Q: The target is a Bacillus cereus group transposase IS66 C-terminal domain-containing protein: MFSNTPRGARGSAIMYSVVETAKENNLSPYHYLLYLFETLPNIDLNNKEEIDKVLPWSTELPPRCRLPKKVK
The starting binder is a nanobody, numbered sequentially: EVQLVESGGGLVQPGRSLTLSCAASGFTSSKYVMGWYRQAPGKQRELVAAIDSGVPVYADSVKGRFTISRDNAKNSIYLQMNSLRPEDTALYYCAADRLSFGDITLYWGQGTQVTVSS

Predicted complex (target, then binder):
Amino acid sequence: MFSNTPRGARGSAIMYSVVETAKENNLSPYHYLLYLFETLPNIDLNNKEEIDKVLPWSTELPPRCRLPKKVK
Amino acid sequence: EVQLVESGGGLVQPGRSLTLSCAASGFTSSKYVMGWYRQAPGKQRELVAAIDSGVPVYADSVKGRFTISRDNAKNSIYLQMNSLRPEDTALYYCAADRLSFGDITLYWGQGTQVTVSS
Repeated sequence: MFSNTPRGARGSAIMYSVVETAKENNLSPYHYLLYLFETLPNIDLNNKEEIDKVLPWSTELPPRCRLPKKVK
Repeated sequence: EVQLVESGGGLVQPGRSLTLSCAASGFTSSKYVMGWYRQAPGKQRELVAAIDSGVPVYADSVKGRFTISRDNAKNSIYLQMNSLRPEDTALYYCAADRLSFGDITLYWGQGTQVTVSS
């Protein structure tokens, strides 16, 4: 139905790219991509708790992945 | 059917170069983070390089020697390996990863052996 087109996918907030998702969560795309891919071989992808820890909105990501607060 | 097929491995002398290829089928690889991992005997599988949205990342051990690239027309990625060392000896795997809400999609290839020895 709705979510199978590029426009529909963007409208439903389906993630297309790790880089863009990292930006949306105030993460460094470089360090998050590096961390995610370094960690993936060690994650049990059938274990939701392990998956949740590495997703971009996790509170358990290494500090190097996080961008400083923006100046406003 | 989703497949990742690696090729280009072999036996080479230290200091030489190899190019690995990974052909993807059954999905559009440009929509995925694509990468190379390697596993040496007795070690865990480790990241070598990955690329997403034109942004490459590299493990420190290969930075400056290896280059990842993507050819969307061929639905393929490549790993140019220069200045090879004996410690680069490993089974090299192609991988494709995509995040969804609450989940991770990950595909692996079968691997291609790279052996660096005199």
Where does it sit?

A: On a largely hydrophobic, helical surface around target V18, L33, F37 and L40, using its three CDRs and some framework. All structures and binding outcomes here are computed, not measured.

Q: Do F101W, G102W and D103M compromise binding relative to the start?

A: Yes, predicted binding drops, so the start remains the current lead. These CDR3 positions originally just graze the target. The variant cannot be placed reliably, leaving the cause unclear.

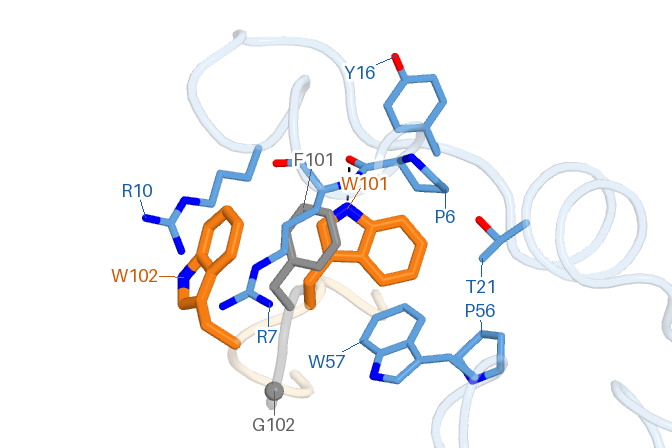
F101W and G102W near target R10, Y16 and W57, with old side chains gray, new ones orange and target residues blue. Here and below, any dashes link polar atoms that lie close in one sampled model; the text follows the consensus of the predictions, so the two can differ.

Q: Does the A50M variant retain less affinity?

A: Yes, far less is predicted. The binder's small A50, in CDR2, rests against target F37. No dependable pose emerges with methionine, which may not fit there.

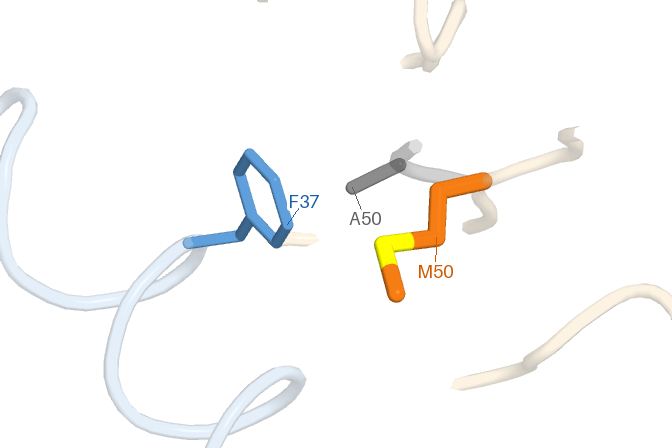
A50M beside target F37.

Q: Might V55L, D97L and D103W be expected to worsen binding?

A: No, binding should improve, and this becomes the current lead. Binder L55 reaches beyond target V19 to P29 and Y30, while binder W103 only brushes the surface. D97L keeps contact with target F37 and L40, plausibly sparing the cost of burying a charge, though no mutation can be credited alone.

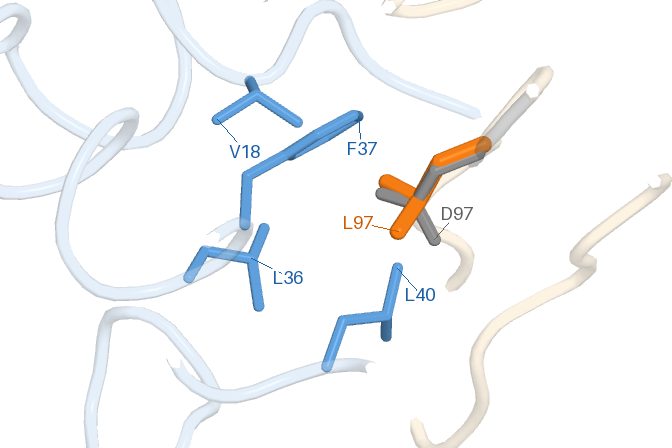
D97L among target V18, L36, F37 and L40.

Q: Is the S53D, R98G, G102Q variant stronger than the current lead?

A: No, it is modelled as equivalent. Binder D53 keeps the hydrogen bond to target S17 but sits near like-charged E20. R98G loosens contact with target M15, which binder Y32 picks up, and position 102 stays peripheral.

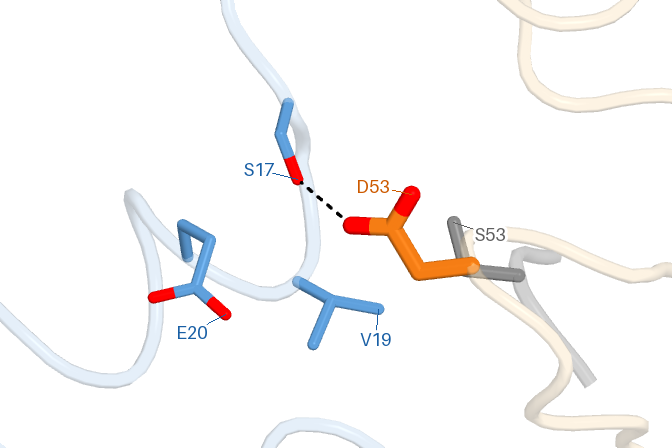
S53D near target S17, V19 and E20.

Q: Can you tell me if D52R with S100R makes a weaker binder?

A: Yes, a far weaker one in prediction, with no trustworthy pose. Binder D52 hydrogen-bonds to target S17 and the backbone of V18 and V19, whereas binder S100 hardly engages. Arginine probably cannot replace that hydrogen-bond acceptor, although either mutation could contribute.

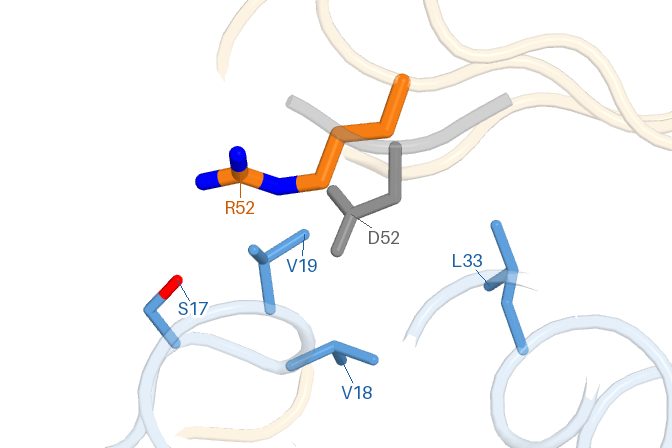
D52R beside target S17, V18 and V19.

Q: Do L97M and F101Y compromise binding?

A: No, they are a predicted improvement, and both carry forward. Binder M97 adds target L36 to F37 and L40, perhaps because its flexible chain follows the surface better. Position 101 leaves target W57 and skims A13, I14 and Y16. This round doesn't separate their effects.

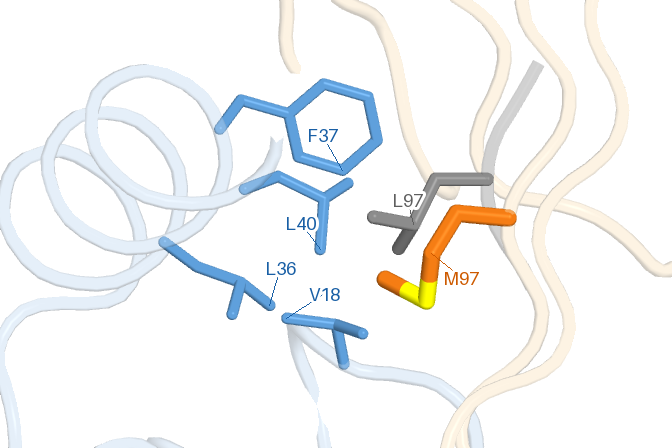
L97M among target L36, F37 and L40.

Q: Does the V33A variant retain less affinity?

A: No, it is predicted to hold more and becomes the current lead. This CDR1 residue gives up target V18 but keeps F37. Binder D52 gains contacts with target S17 and L33, and binder L99 with target Y16, suggesting that alanine lets neighboring loops settle closer.

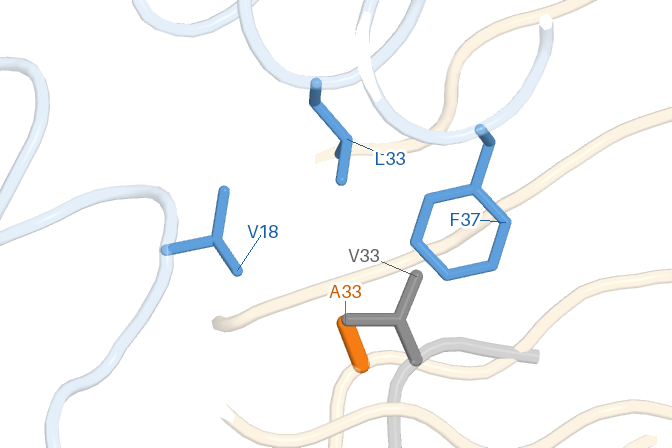
V33A near target V18, L33 and F37.

Q: Might the Y101H variant bind more poorly?

A: No, binding should be similar, so Y101 stays. Histidine exchanges light contacts along the target's loop for packing against its S12.

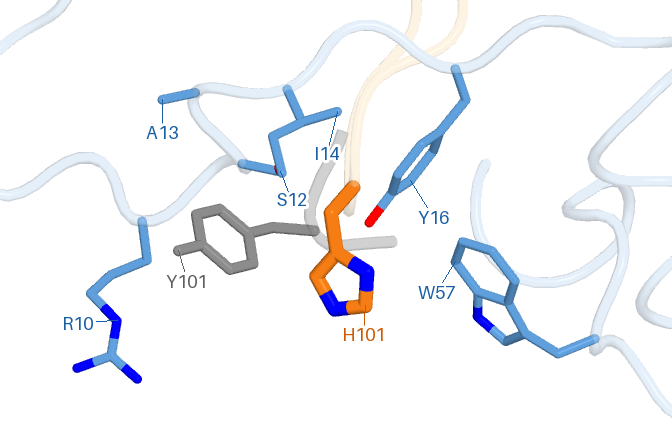
Y101H near target S12, A13, I14 and Y16.

Q: Is the G35L, D52Y variant a stronger binder?

A: No, it is predicted to be weaker. Both new side chains lean on target F37, but the aspartate's hydrogen bonds vanish and the binder shifts. Added hydrophobic contact apparently doesn't compensate.

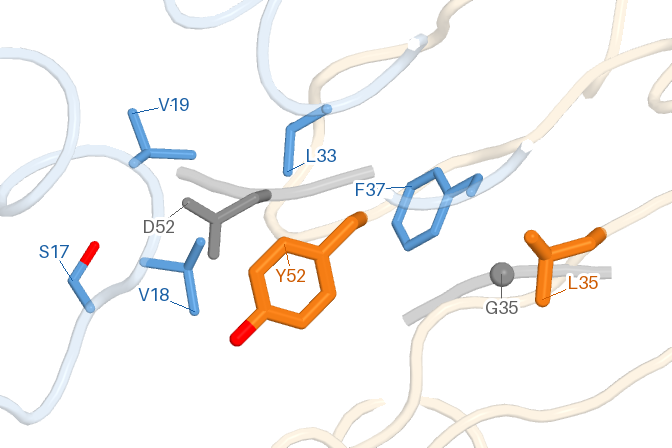
D52Y and G35L near target S17, V18, L33 and F37.

Q: Would Y101F, G102D and Y107R make it weaker?

A: Not weaker, just equivalent in the predictions, so none is kept. Binder F101 returns to target W57, and position 107 makes no lasting contact. Binder D102 forms a salt bridge with target R10, without evident net benefit.

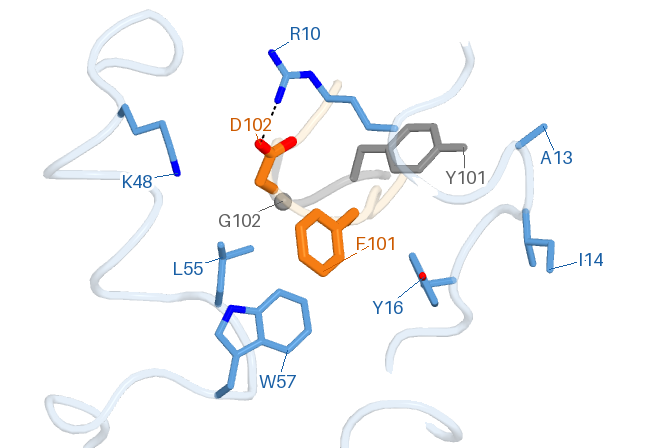
Y101F and G102D near target R10 and W57.

Q: Do D52V and G102L compromise binding?

A: Yes, modelled binding suffers. Valine touches target V19, L33 and F37, but its side chain cannot hydrogen-bond. The pose moves, and binder S53 also loses target S17. Position 102 remains marginal, making D52V the likelier cause.

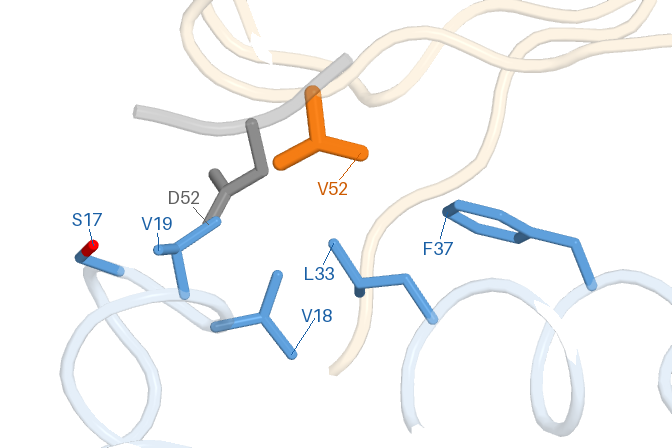
D52V among target S17, V19, L33 and F37.

Q: Does the I51V, S100N, Y107F variant retain less affinity?

A: No, predicted affinity is about the same, and the current lead stands. All three positions have little or no target contact before or after.

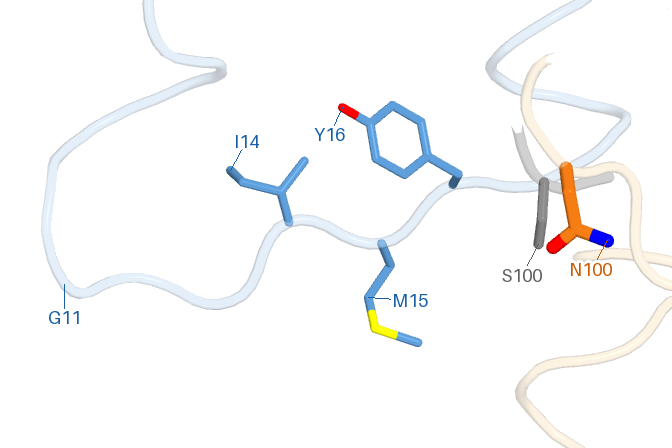
S100N near target G11, I14 and Y16.

Q: Might D52Y alone worsen binding?

A: Yes, much poorer binding is expected. Tyrosine lies against target S17 and V19 but makes none of aspartate's hydrogen bonds, and binder S53 and L55 lose target V19. This isolates position 52 and suggests that its compact carboxylate anchors CDR2.

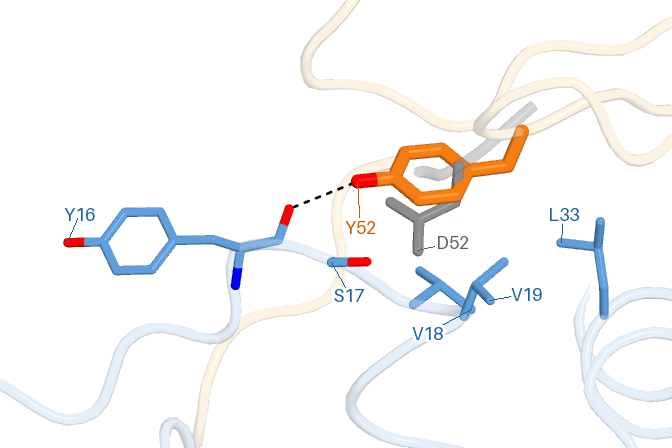
D52Y beside target S17, V18 and V19.

Q: Is the G26P, L99M, T105V variant stronger?

A: No, it is predicted to be far weaker, and its placement is uncertain. Of the original residues, only binder L99 engages steadily, contacting target Y16, V18 and P56, with a backbone hydrogen bond to Y16. Leucine's shape may matter, or the other mutations may distort their loops.

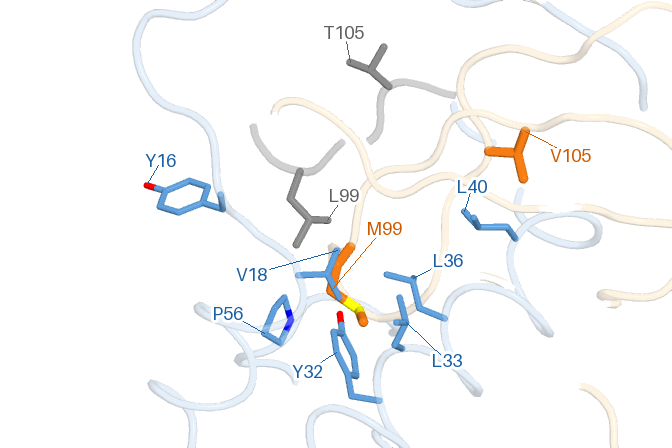
L99M and T105V, overlaid on the earlier pose, near target Y16, V18 and P56.

Q: I wonder whether P56T, G102D and L106S weaken binding.

A: They leave predicted binding about level, and aren't kept. Binder positions 56 and 102 stay at the fringe. L106S loses target L45, possibly offset by new contacts such as binder W108 on target L40.

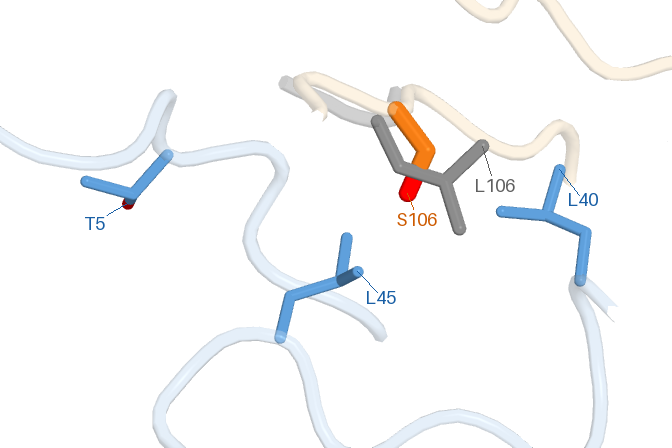
L106S near target L40 and L45.

Q: Do D52E, Y101Q and L106F compromise binding?

A: Yes, computed binding is worse. Binder E52 preserves the hydrogen bonds, Q101 meets target Y16, and F106 loses target L45. Glutamate's extra length might strain the fit, but the contacts don't settle the cause.

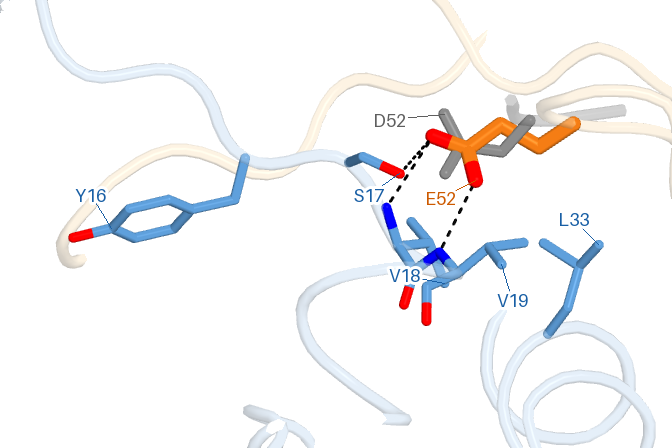
D52E beside target S17, V18 and V19.

Q: Does the L55K, L106A, Y107F variant retain less affinity?

A: Yes, less is predicted. Binder K55 keeps target Y30 but loses V19 and P29, while binder A106 loses target L45. Position 107 stays uninvolved. Thinner hydrophobic packing in two places is a plausible reason, along with binder S53's lost hydrogen bond.

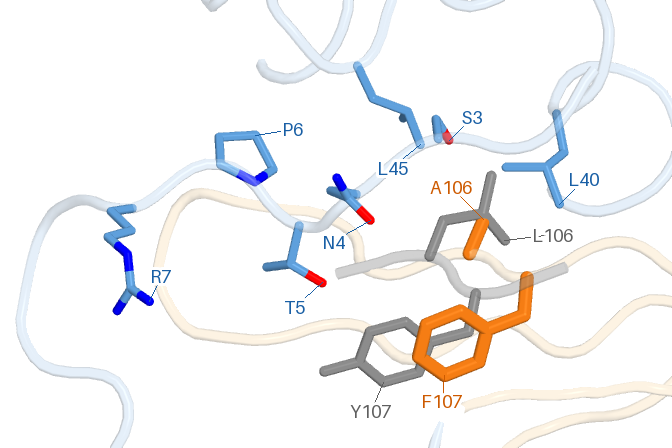
L106A and Y107F near target T5, L40 and L45.

Q: Might the M97W variant bind more poorly?

A: Yes, far poorer binding is expected. Tryptophan keeps target F37 and L40 but misses L36, and binder L99 loses its backbone bond to target Y16. The rigid ring is probably too bulky and displaces CDR3.

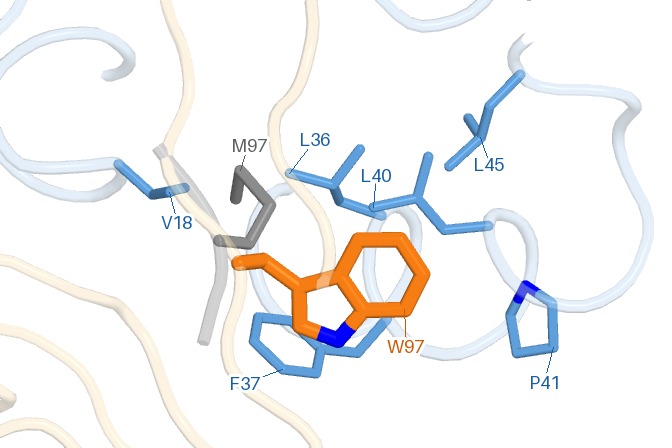
M97W among target L36, F37 and L40.

Q: Is the Y101W variant a stronger binder?

A: No, the prediction is equivalent. Tryptophan replaces glancing contacts with packing on target Y16 and W57, which apparently adds little.

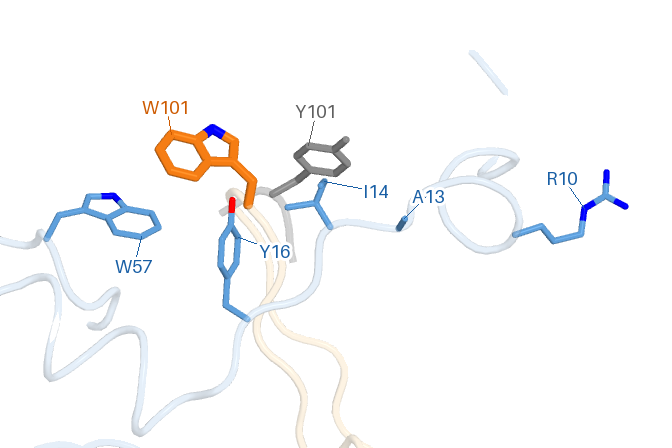
Y101W near target Y16 and W57.

Q: Which design comes out best overall?

A: The one carrying V33A, V55L, D97M, F101Y and D103W, predicted to bind far better than the start, with a confidently modelled interface: EVQLVESGGGLVQPGRSLTLSCAASGFTSSKYAMGWYRQAPGKQRELVAAIDSGLPVYADSVKGRFTISRDNAKNSIYLQMNSLRPEDTALYYCAAMRLSYGWITLYWGQGTQVTVSS

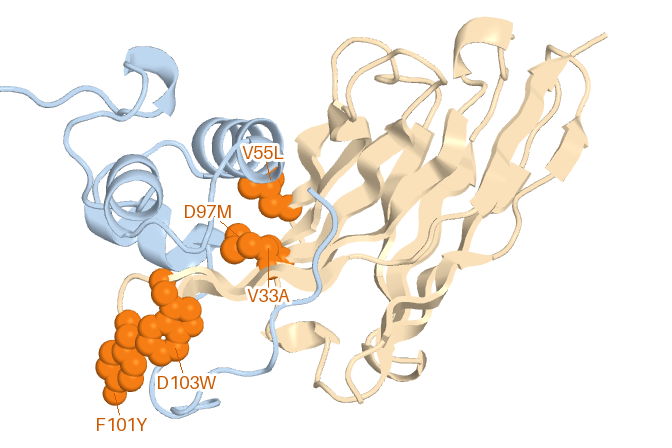
The final complex, with the target pale blue, the binder pale orange and side chains differing from the start as orange spheres.

Q: What does this target want from a binder?

A: The predictions favor a polar anchor beside closely fitted hydrophobic packing. The anchor is binder D52, supported by S53, facing target S17 to V19. Every variant replacing that aspartate fares worse, even one with glutamate.

Around target F37, they favor alanines at binder positions 33 and 50, alongside framework Y37 and L47, and a medium-sized nonpolar residue such as methionine at 97. Binder leucines 55, 99 and 106, with V57 and I104, cover the surrounding hydrophobic surface, though their individual contributions aren't isolated.

They argue against extra bulk at binder positions 33, 50 and 97 and, less certainly, charge at 55 or 97. Position 101 accepts several aromatic residues, but extra contact there brings no predicted gain.